Client: How does a nanobody grip a surface where oily side chains sit among acids and amides? It has to cover the first kind without leaving the others short of hydrogen-bond partners. My target is a DUF1878 domain-containing protein from an unclassified Exiguobacterium.

Target: MQKELELLKYQITLLKQMVNIDEMPFNDFLIDHDISKEQHKWIIDVMKILNYRFSYVKDSTDDYYNSVTDQFLEDYQFTGIDFNQFFEIKLPTFKEFDAVISKNLPADMENLYILTVMKNQKMFKELCTHLIDDSKN

Starting nanobody: QVQLVESGGGLVQPRGSLRLSCAASGFISSFKFISWYRQAPGKEREMVSTIFIKSGSTNYSDSVKGRFTISRDNAKNTVYLHMNSLKPEDTAVYYCNAFSFSENPWGQGTQVTVSS

Backbone model:
Amino acid sequence: MQKELELLKYQITLLKQMVNIDEMPFNDFLIDHDISKEQHKWIIDVMKILNYRFSYVKDSTDDYYNSVTDQFLEDYQFTGIDFNQFFEIKLPTFKEFDAVISKNLPADMENLYILTVMKNQKMFKELCTHLIDDSKN
Amino acid sequence: QVQLVESGGGLVQPRGSLRLSCAASGFISSFKFISWYRQAPGKEREMVSTIFIKSGSTNYSDSVKGRFTISRDNAKNTVYLHMNSLKPEDTAVYYCNAFSFSENPWGQGTQVTVSS
């Protein structure tokens, strides 16, 4: 067990040296901060909700949001977030993102950096740009 | 539209208990979740507790966890907030809210006052 864990850690270090991390800054963030698979899914699922709200405010469309929020409730009822506020369709703010994402991430995480690395990996680009800009006001 | 009416508020001594009720004029099964909020004078309204209708799971803010319990009675279309070990800082107007995409009604509130 301990010997196998040490070998895996070494092999991961070697694999990191073989990739171009400038193209994958979000994945590099996940590795460097020991983000679990569940925390990774949490980040993505929060961003999906915020991205739908961001897009819907700009261009009202279908009922896909109802199914996405049902799945989010199924997965994250335990978090204690204010779901009435979180699911309300209006332009998301950085303060809201920061408060929500922190529920399932380490307490000392710099959440603005998450937006930066996701944007640089071309994930949720318009939403990330909006939230980064909103963080400055 | 479903109407919500809170009751059970009042004046209570520290470490005392109260039970708040939120009676719905229609089926609570039509909502995704029902929450208690509170607003103290000069402060923003804050979520206190939520019950998820489909699963029956419950959540609590850190300030009330271990002291408050949310529950429901589907037959009566009523949600309860059992408040124990009350503190002066729990003094607020308590509101009930129910959420669905069709409607998101709020009650008028019930005053809870914990003497200092």

Consultant: The site is mostly helical, with target Leu73, Phe78, Phe83 and Phe87 among Asn66, Asp70, Gln77, Asp82 and Asn84. All structures and binding changes here come from computation, not experiment. Numbering runs sequentially along each chain, without an antibody scheme. Swapped residues are the nanobody's, and the partners they touch are the target's. Each variant is compared with the parent, the best design so far.

Client: Take Ser57 to Met, in CDR2. The serine hydrogen-bonds to Gln77.

Consultant: It ranks better and becomes the parent. Methionine gives up that bond and lies against Gln77 and Phe78. A few contacts disappear elsewhere, but covering the aromatic ring with a longer, nonpolar chain probably outweighs them.

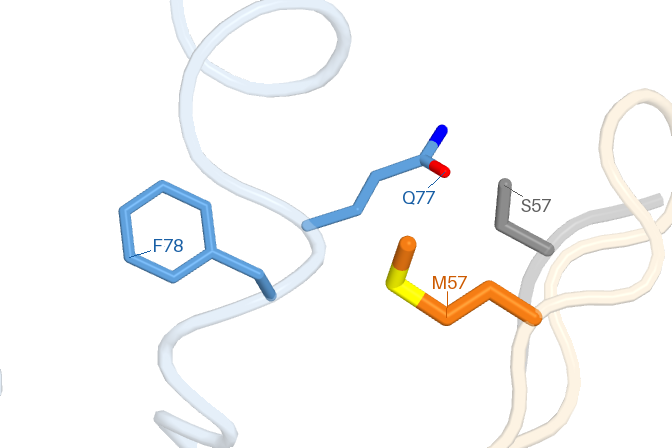
Ser57 to Met beside Gln77 and Phe78, with the old side chain gray, the new one orange and target residues blue. The close-ups each come from a single predicted structure, whose polar contacts are dashed; the discussion ignores those that don't recur across predictions.

Client: Nearby Asn59 bonds to the Gln77 backbone and touches Gly80. What about Asn59 to Leu?

Consultant: That is predicted to bind worse. Leucine rests against Gln77 but cannot bond to its backbone, which is the likely cost. Nanobody Met47 also loses contact with Asp82.

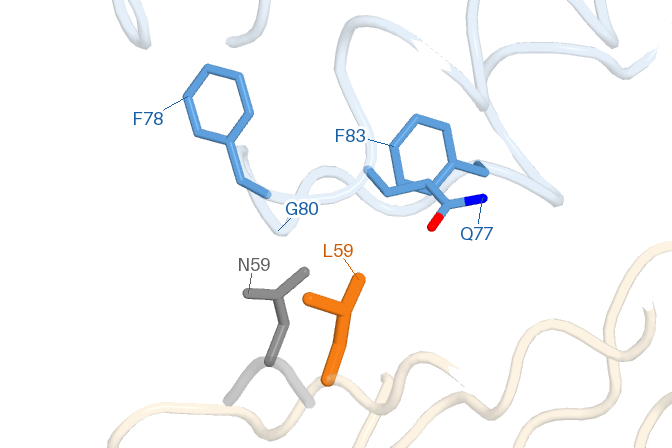
Asn59 to Leu near target Gln77 and Gly80.

Client: In CDR3, Phe101 touches Asn66 and Thr69, while Asn104 bonds to Asn84. Suppose Phe101 to Tyr comes with Asn104 to Tyr?

Consultant: The pair ranks far worse, and the nanobody cannot be placed reliably. A bulky ring may disrupt the pairing with Asn84, though the two effects aren't separable.

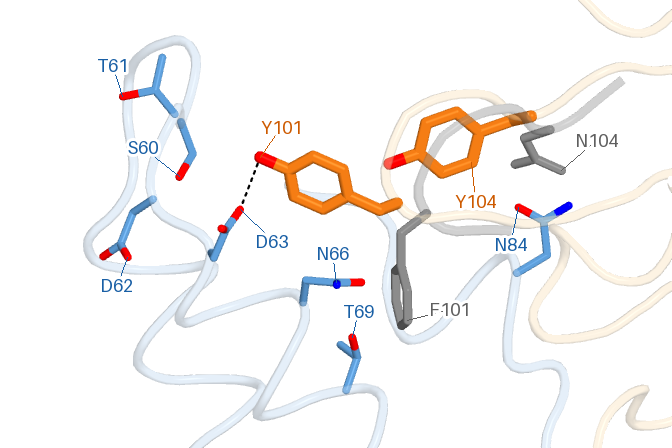
Phe101 to Tyr and Asn104 to Tyr, with target Asn66, Thr69 and Asn84.

Client: And Asn104 to Leu alone, replacing that same partner of Asn84?

Consultant: Predicted binding is far worse. Leucine only grazes Asn84. Since it is close to asparagine in size, the missing polar group is the likelier cause.

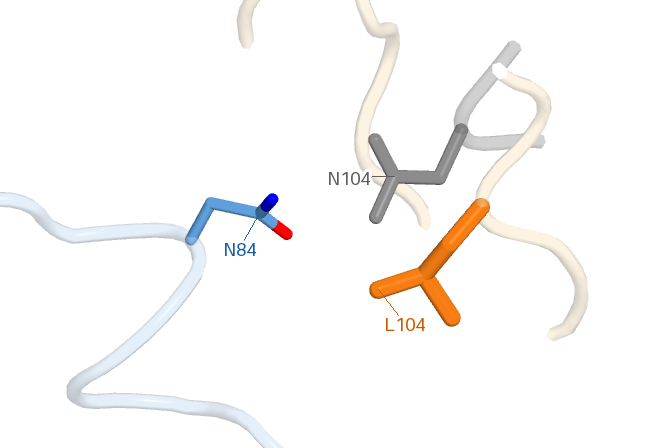
Asn104 to Leu beside target Asn84.

Client: Phe33 in CDR1 contacts Leu73, Phe83 and Asn84, and Phe52 in CDR2 contacts Leu73, Gln77 and Phe83. How do Phe33 to Val and Phe52 to Glu fare together?

Consultant: They rank far worse, with no trustworthy model of the complex. Shrinking one side chain could uncover the hydrophobic patch, and the other swap brings a charge toward it. Either might be enough.

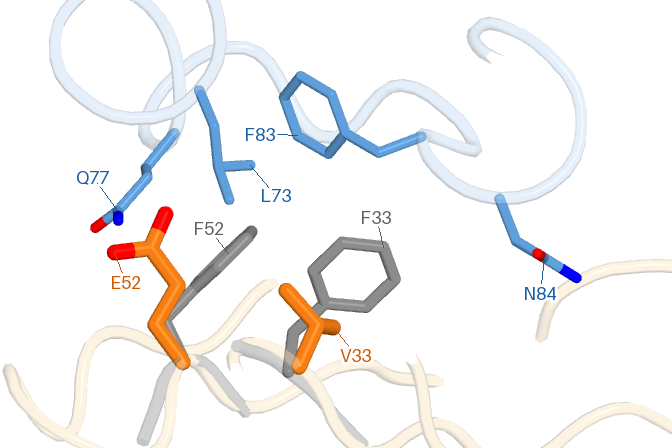
Phe33 to Val and Phe52 to Glu, overlaid on the parent's pose near target Leu73 and Phe83.

Client: What of Asn59 to Ile with Phe99 to Asn? Asn59 has its bond to the Gln77 backbone, and Phe99 in CDR3 lies against Asn84 and Phe87.

Consultant: This variant is predicted to bind far worse, and its placement is uncertain. It removes both a hydrogen-bonding amide and an aromatic partner for Phe87, so neither swap takes sole blame.

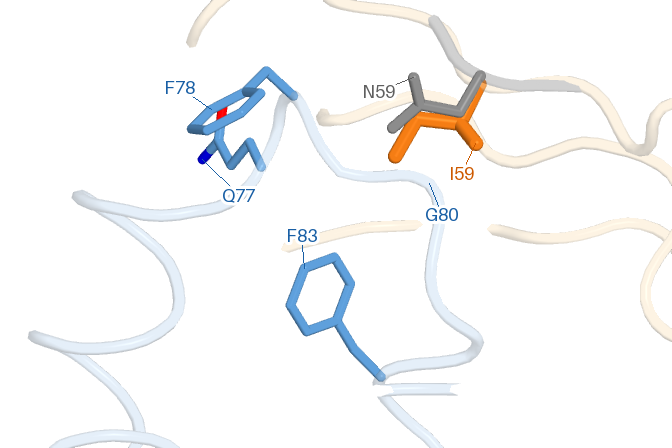
Asn59 to Ile, overlaid on the parent's pose near target Gln77 and Gly80.

Client: Then Phe99 to Tyr, at that contact with Asn84 and Phe87?

Consultant: It ranks better and joins Met57 in the parent. Tyrosine stays against Phe87 but leaves Asn84, and nanobody Phe101 loses Thr69. These contacts don't explain the gain.

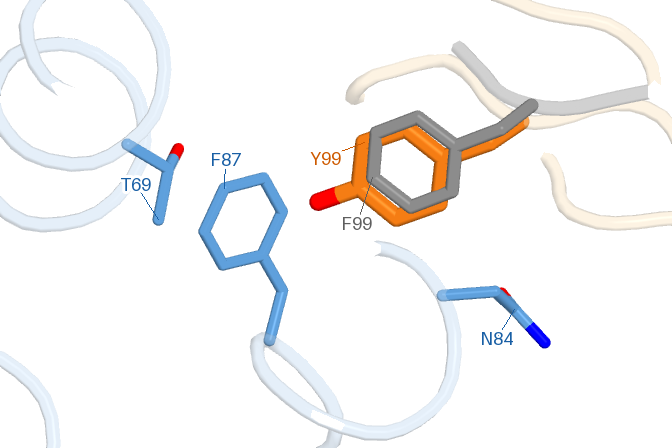
Phe99 to Tyr with target Thr69, Asn84 and Phe87.

Client: Consider Met57 to Arg plus Asn104 to Gln. The old residues cover Gln77 and Phe78 and bond to Asn84, respectively.

Consultant: Together they rank far worse, leaving no dependable pose. Arginine's charge may suit Phe78 poorly, or glutamine's extra carbon may misplace the amide.

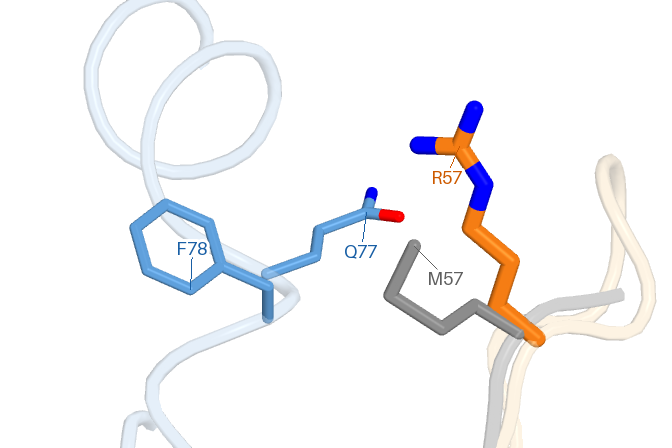
Met57 to Arg, overlaid on the parent's pose beside target Gln77 and Phe78.

Client: Lys32 in CDR1 forms a salt bridge with Asp70 and leans on Leu73. What does Lys32 to Leu do?

Consultant: It makes predicted binding far worse, and no clear arrangement emerges. Leucine could suit Leu73 but offers Asp70 no countercharge, which suggests that the salt bridge matters.

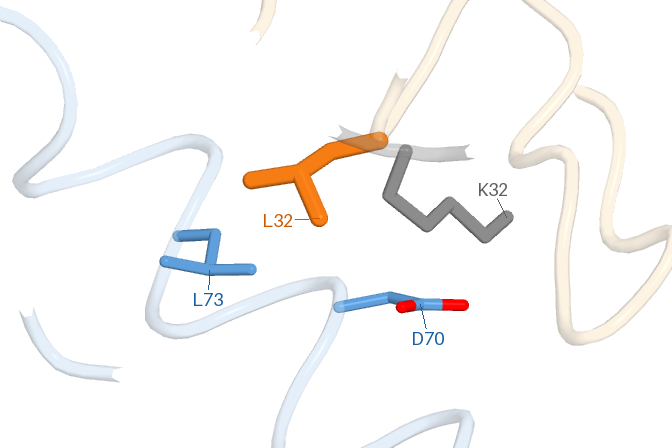
Lys32 to Leu near target Asp70 and Leu73.

Client: How about Phe52 to Tyr, where the ring meets Leu73, Gln77 and Phe83?

Consultant: It ranks about the same, so the parent stays. Tyrosine keeps all three contacts, and its hydroxyl seems to be tolerated without adding much.

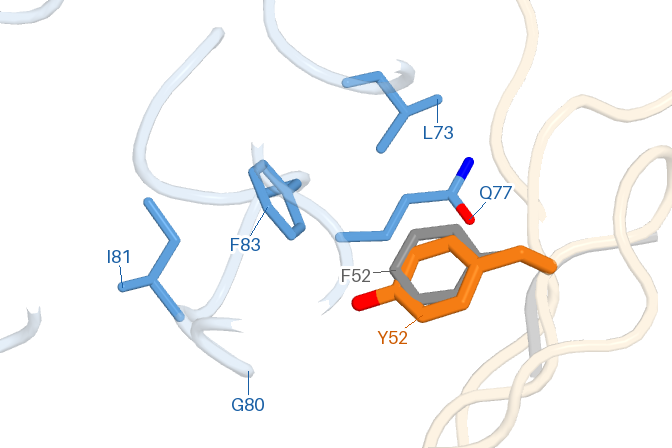
Phe52 to Tyr among target Leu73, Gln77 and Phe83.

Client: Ser55 in CDR2 bonds to Gln77, and Phe101 now touches Asp62 and Asn66. What happens with Ser55 to Thr and Phe101 to Leu?

Consultant: Predicted binding hardly changes, and neither is kept. Threonine retains the bond and nestles against Gln77, leucine meets Tyr65 and Asn66, and nanobody Phe33 reaches Phe87. Apparently position 101 can do without a ring.

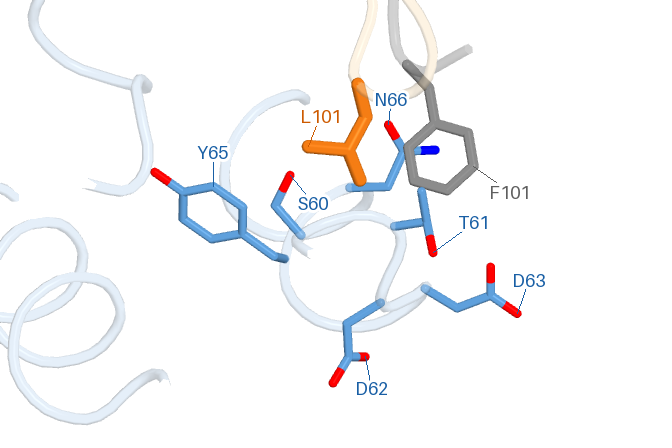
Phe101 to Leu near target Asp62, Tyr65 and Asn66.

Client: And Phe101 to Asn, at the same spot by Asp62 and Asn66?

Consultant: It ranks about level with the parent, which stands. Asparagine touches Asn66 and gains a backbone hydrogen bond with Ser60, while nanobody Phe33 again reaches Phe87. This polar stretch of the target seems to accept varied chemistry.

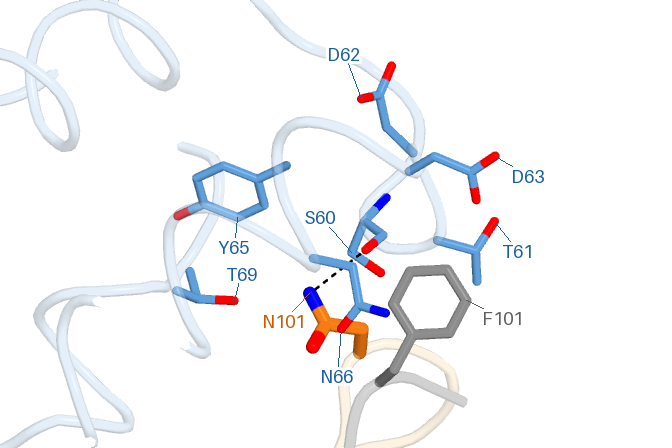
Phe101 to Asn near target Ser60, Asp62 and Asn66.

Client: What about Phe33 to Trp, against Leu73, Phe83 and Asn84?

Consultant: That ranks far worse, without a reliable pose. Tryptophan is still aromatic, so the likely trouble is too little room for its double ring.

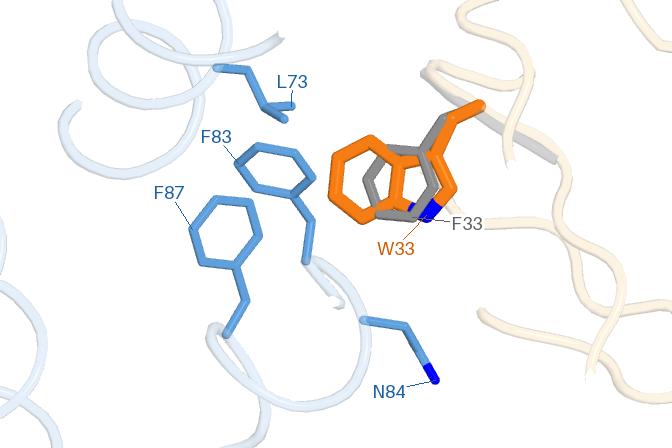
Phe33 to Trp, overlaid on the parent's pose among target Leu73, Phe83, Asn84 and Phe87.

Client: Take Phe33 to Ile on that patch, together with Ser55 to Ile at the bond to Gln77.

Consultant: The combination is predicted to bind far worse, and its contacts can't be assigned. A branched chain may fit badly where the flat ring sits, but position 55 also loses its hydroxyl.

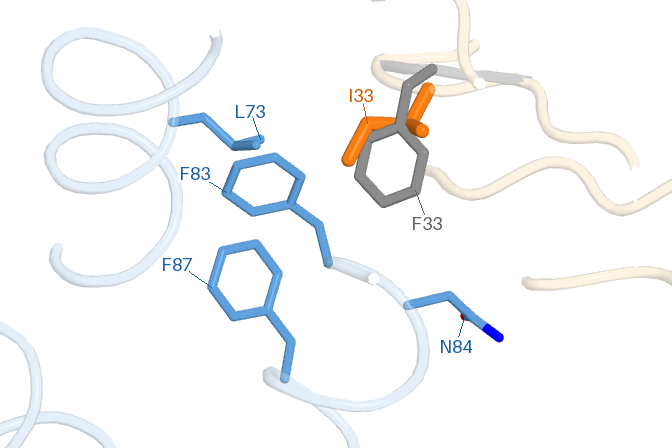
Phe33 to Ile, overlaid on the parent's pose near target Leu73 and Phe83.

Client: And Phe33 to Leu with Phe52 to Tyr? Both old rings touch Leu73 and Phe83.

Consultant: This ranks far worse. Leu33 keeps Leu73 but loses Phe83 and Asn84. Tyr52 holds its contacts and adds a bond to the Gln77 backbone. Because Phe52 to Tyr alone is neutral, the leucine is probably responsible.

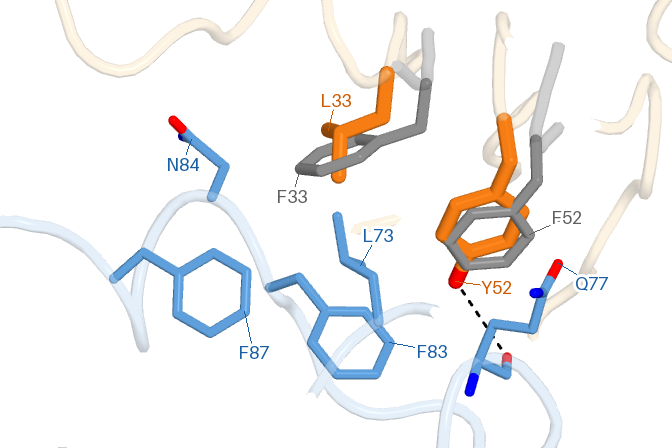
Phe33 to Leu and Phe52 to Tyr with target Leu73, Gln77 and Phe83.

Client: What does Asn59 to Asp do beside Gly80 and the Gln77 backbone?

Consultant: It is predicted to bind far worse, with no settled placement. Aspartate has nearly the same shape but lacks the amide's hydrogen-bond donor, and its charge may be unwelcome near a backbone carbonyl.

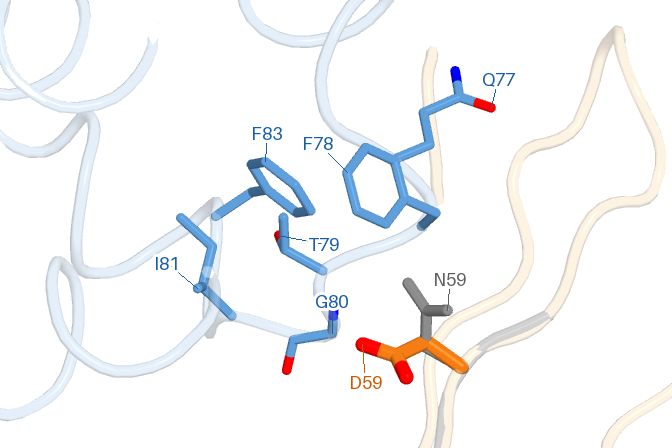
Asn59 to Asp, overlaid on the parent's pose near target Gln77 and Gly80.

Client: In CDR3, Asn97 just brushes Asn84, while Phe101 contacts Asp62 and Asn66. How do Asn97 to Ser and Phe101 to Val fare?

Consultant: They rank better, and both enter the parent. Serine hydrogen-bonds to Asn84, and valine touches Asp62, Tyr65 and Asn66. Nanobody Lys32 gains a bond to the Asn66 backbone, and Phe33 reaches Phe87. Smaller side chains may let the loop settle closer, but neither swap is isolated.

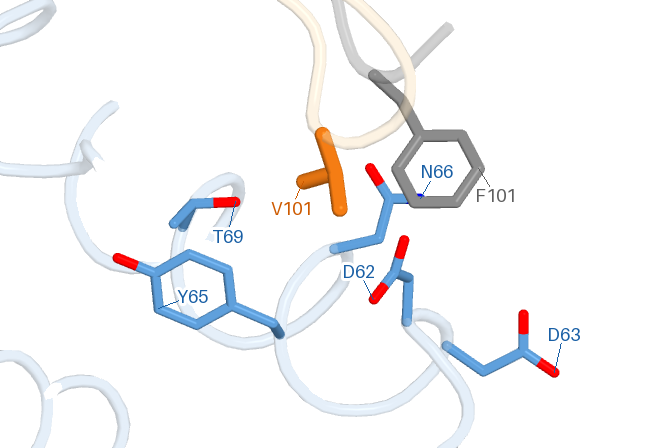
Phe101 to Val near target Asp62, Tyr65 and Asn66.

Client: Lys32 now bonds to Asn66 and its backbone, pairs with Asp70 and touches Leu73. What about Lys32 to Arg?

Consultant: It ranks far worse. Arginine keeps the salt bridge, the backbone bond and Leu73, but trades the other Asn66 bond for one to Thr69, while nanobody Val101 loses Tyr65. The larger charged group may fit less well, though these shifts hardly explain so large a drop.

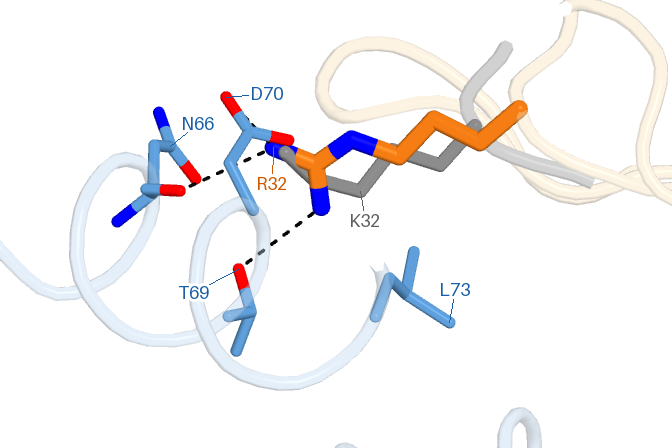
Lys32 to Arg with target Asn66, Thr69, Asp70 and Leu73.

Client: Which design comes out best overall?

Consultant: The one carrying Ser57 to Met, Asn97 to Ser, Phe99 to Tyr and Phe101 to Val. It ranks far better than the start, and its interface is predicted with confidence.

Final nanobody: QVQLVESGGGLVQPRGSLRLSCAASGFISSFKFISWYRQAPGKEREMVSTIFIKSGMTNYSDSVKGRFTISRDNAKNTVYLHMNSLKPEDTAVYYCSAYSVSENPWGQGTQVTVSS

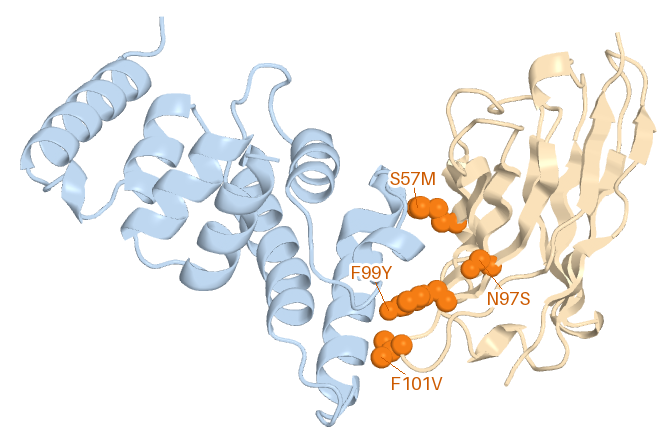
The final complex, with the target pale blue, the nanobody pale orange and side chains that differ from the start as orange spheres.

Client: So what does this target want from a binder?

Consultant: The predictions favor aromatic rings over target Leu73 and Phe83: phenylalanine at nanobody position 33, and phenylalanine or tyrosine at 52. Around them, they favor Met57 against Phe78, Tyr99 against Phe87 and Lys32 paired with Asp70. Small hydroxyl side chains at 55 and 97 suit the target's Gln77 and Asn84 amides. Framework Tyr37 and Met47 meet Asp82, though no swap tests them, and position 101 tolerates several side chains smaller than phenylalanine.

They also favor keeping nanobody Asn59 and Asn104. Neither is among the final design's main contacts, yet every variant replacing one ranks worse. They argue against a larger or nonaromatic residue at 33, and against assuming that a close relative will serve, as with arginine at 32 or aspartate at 59.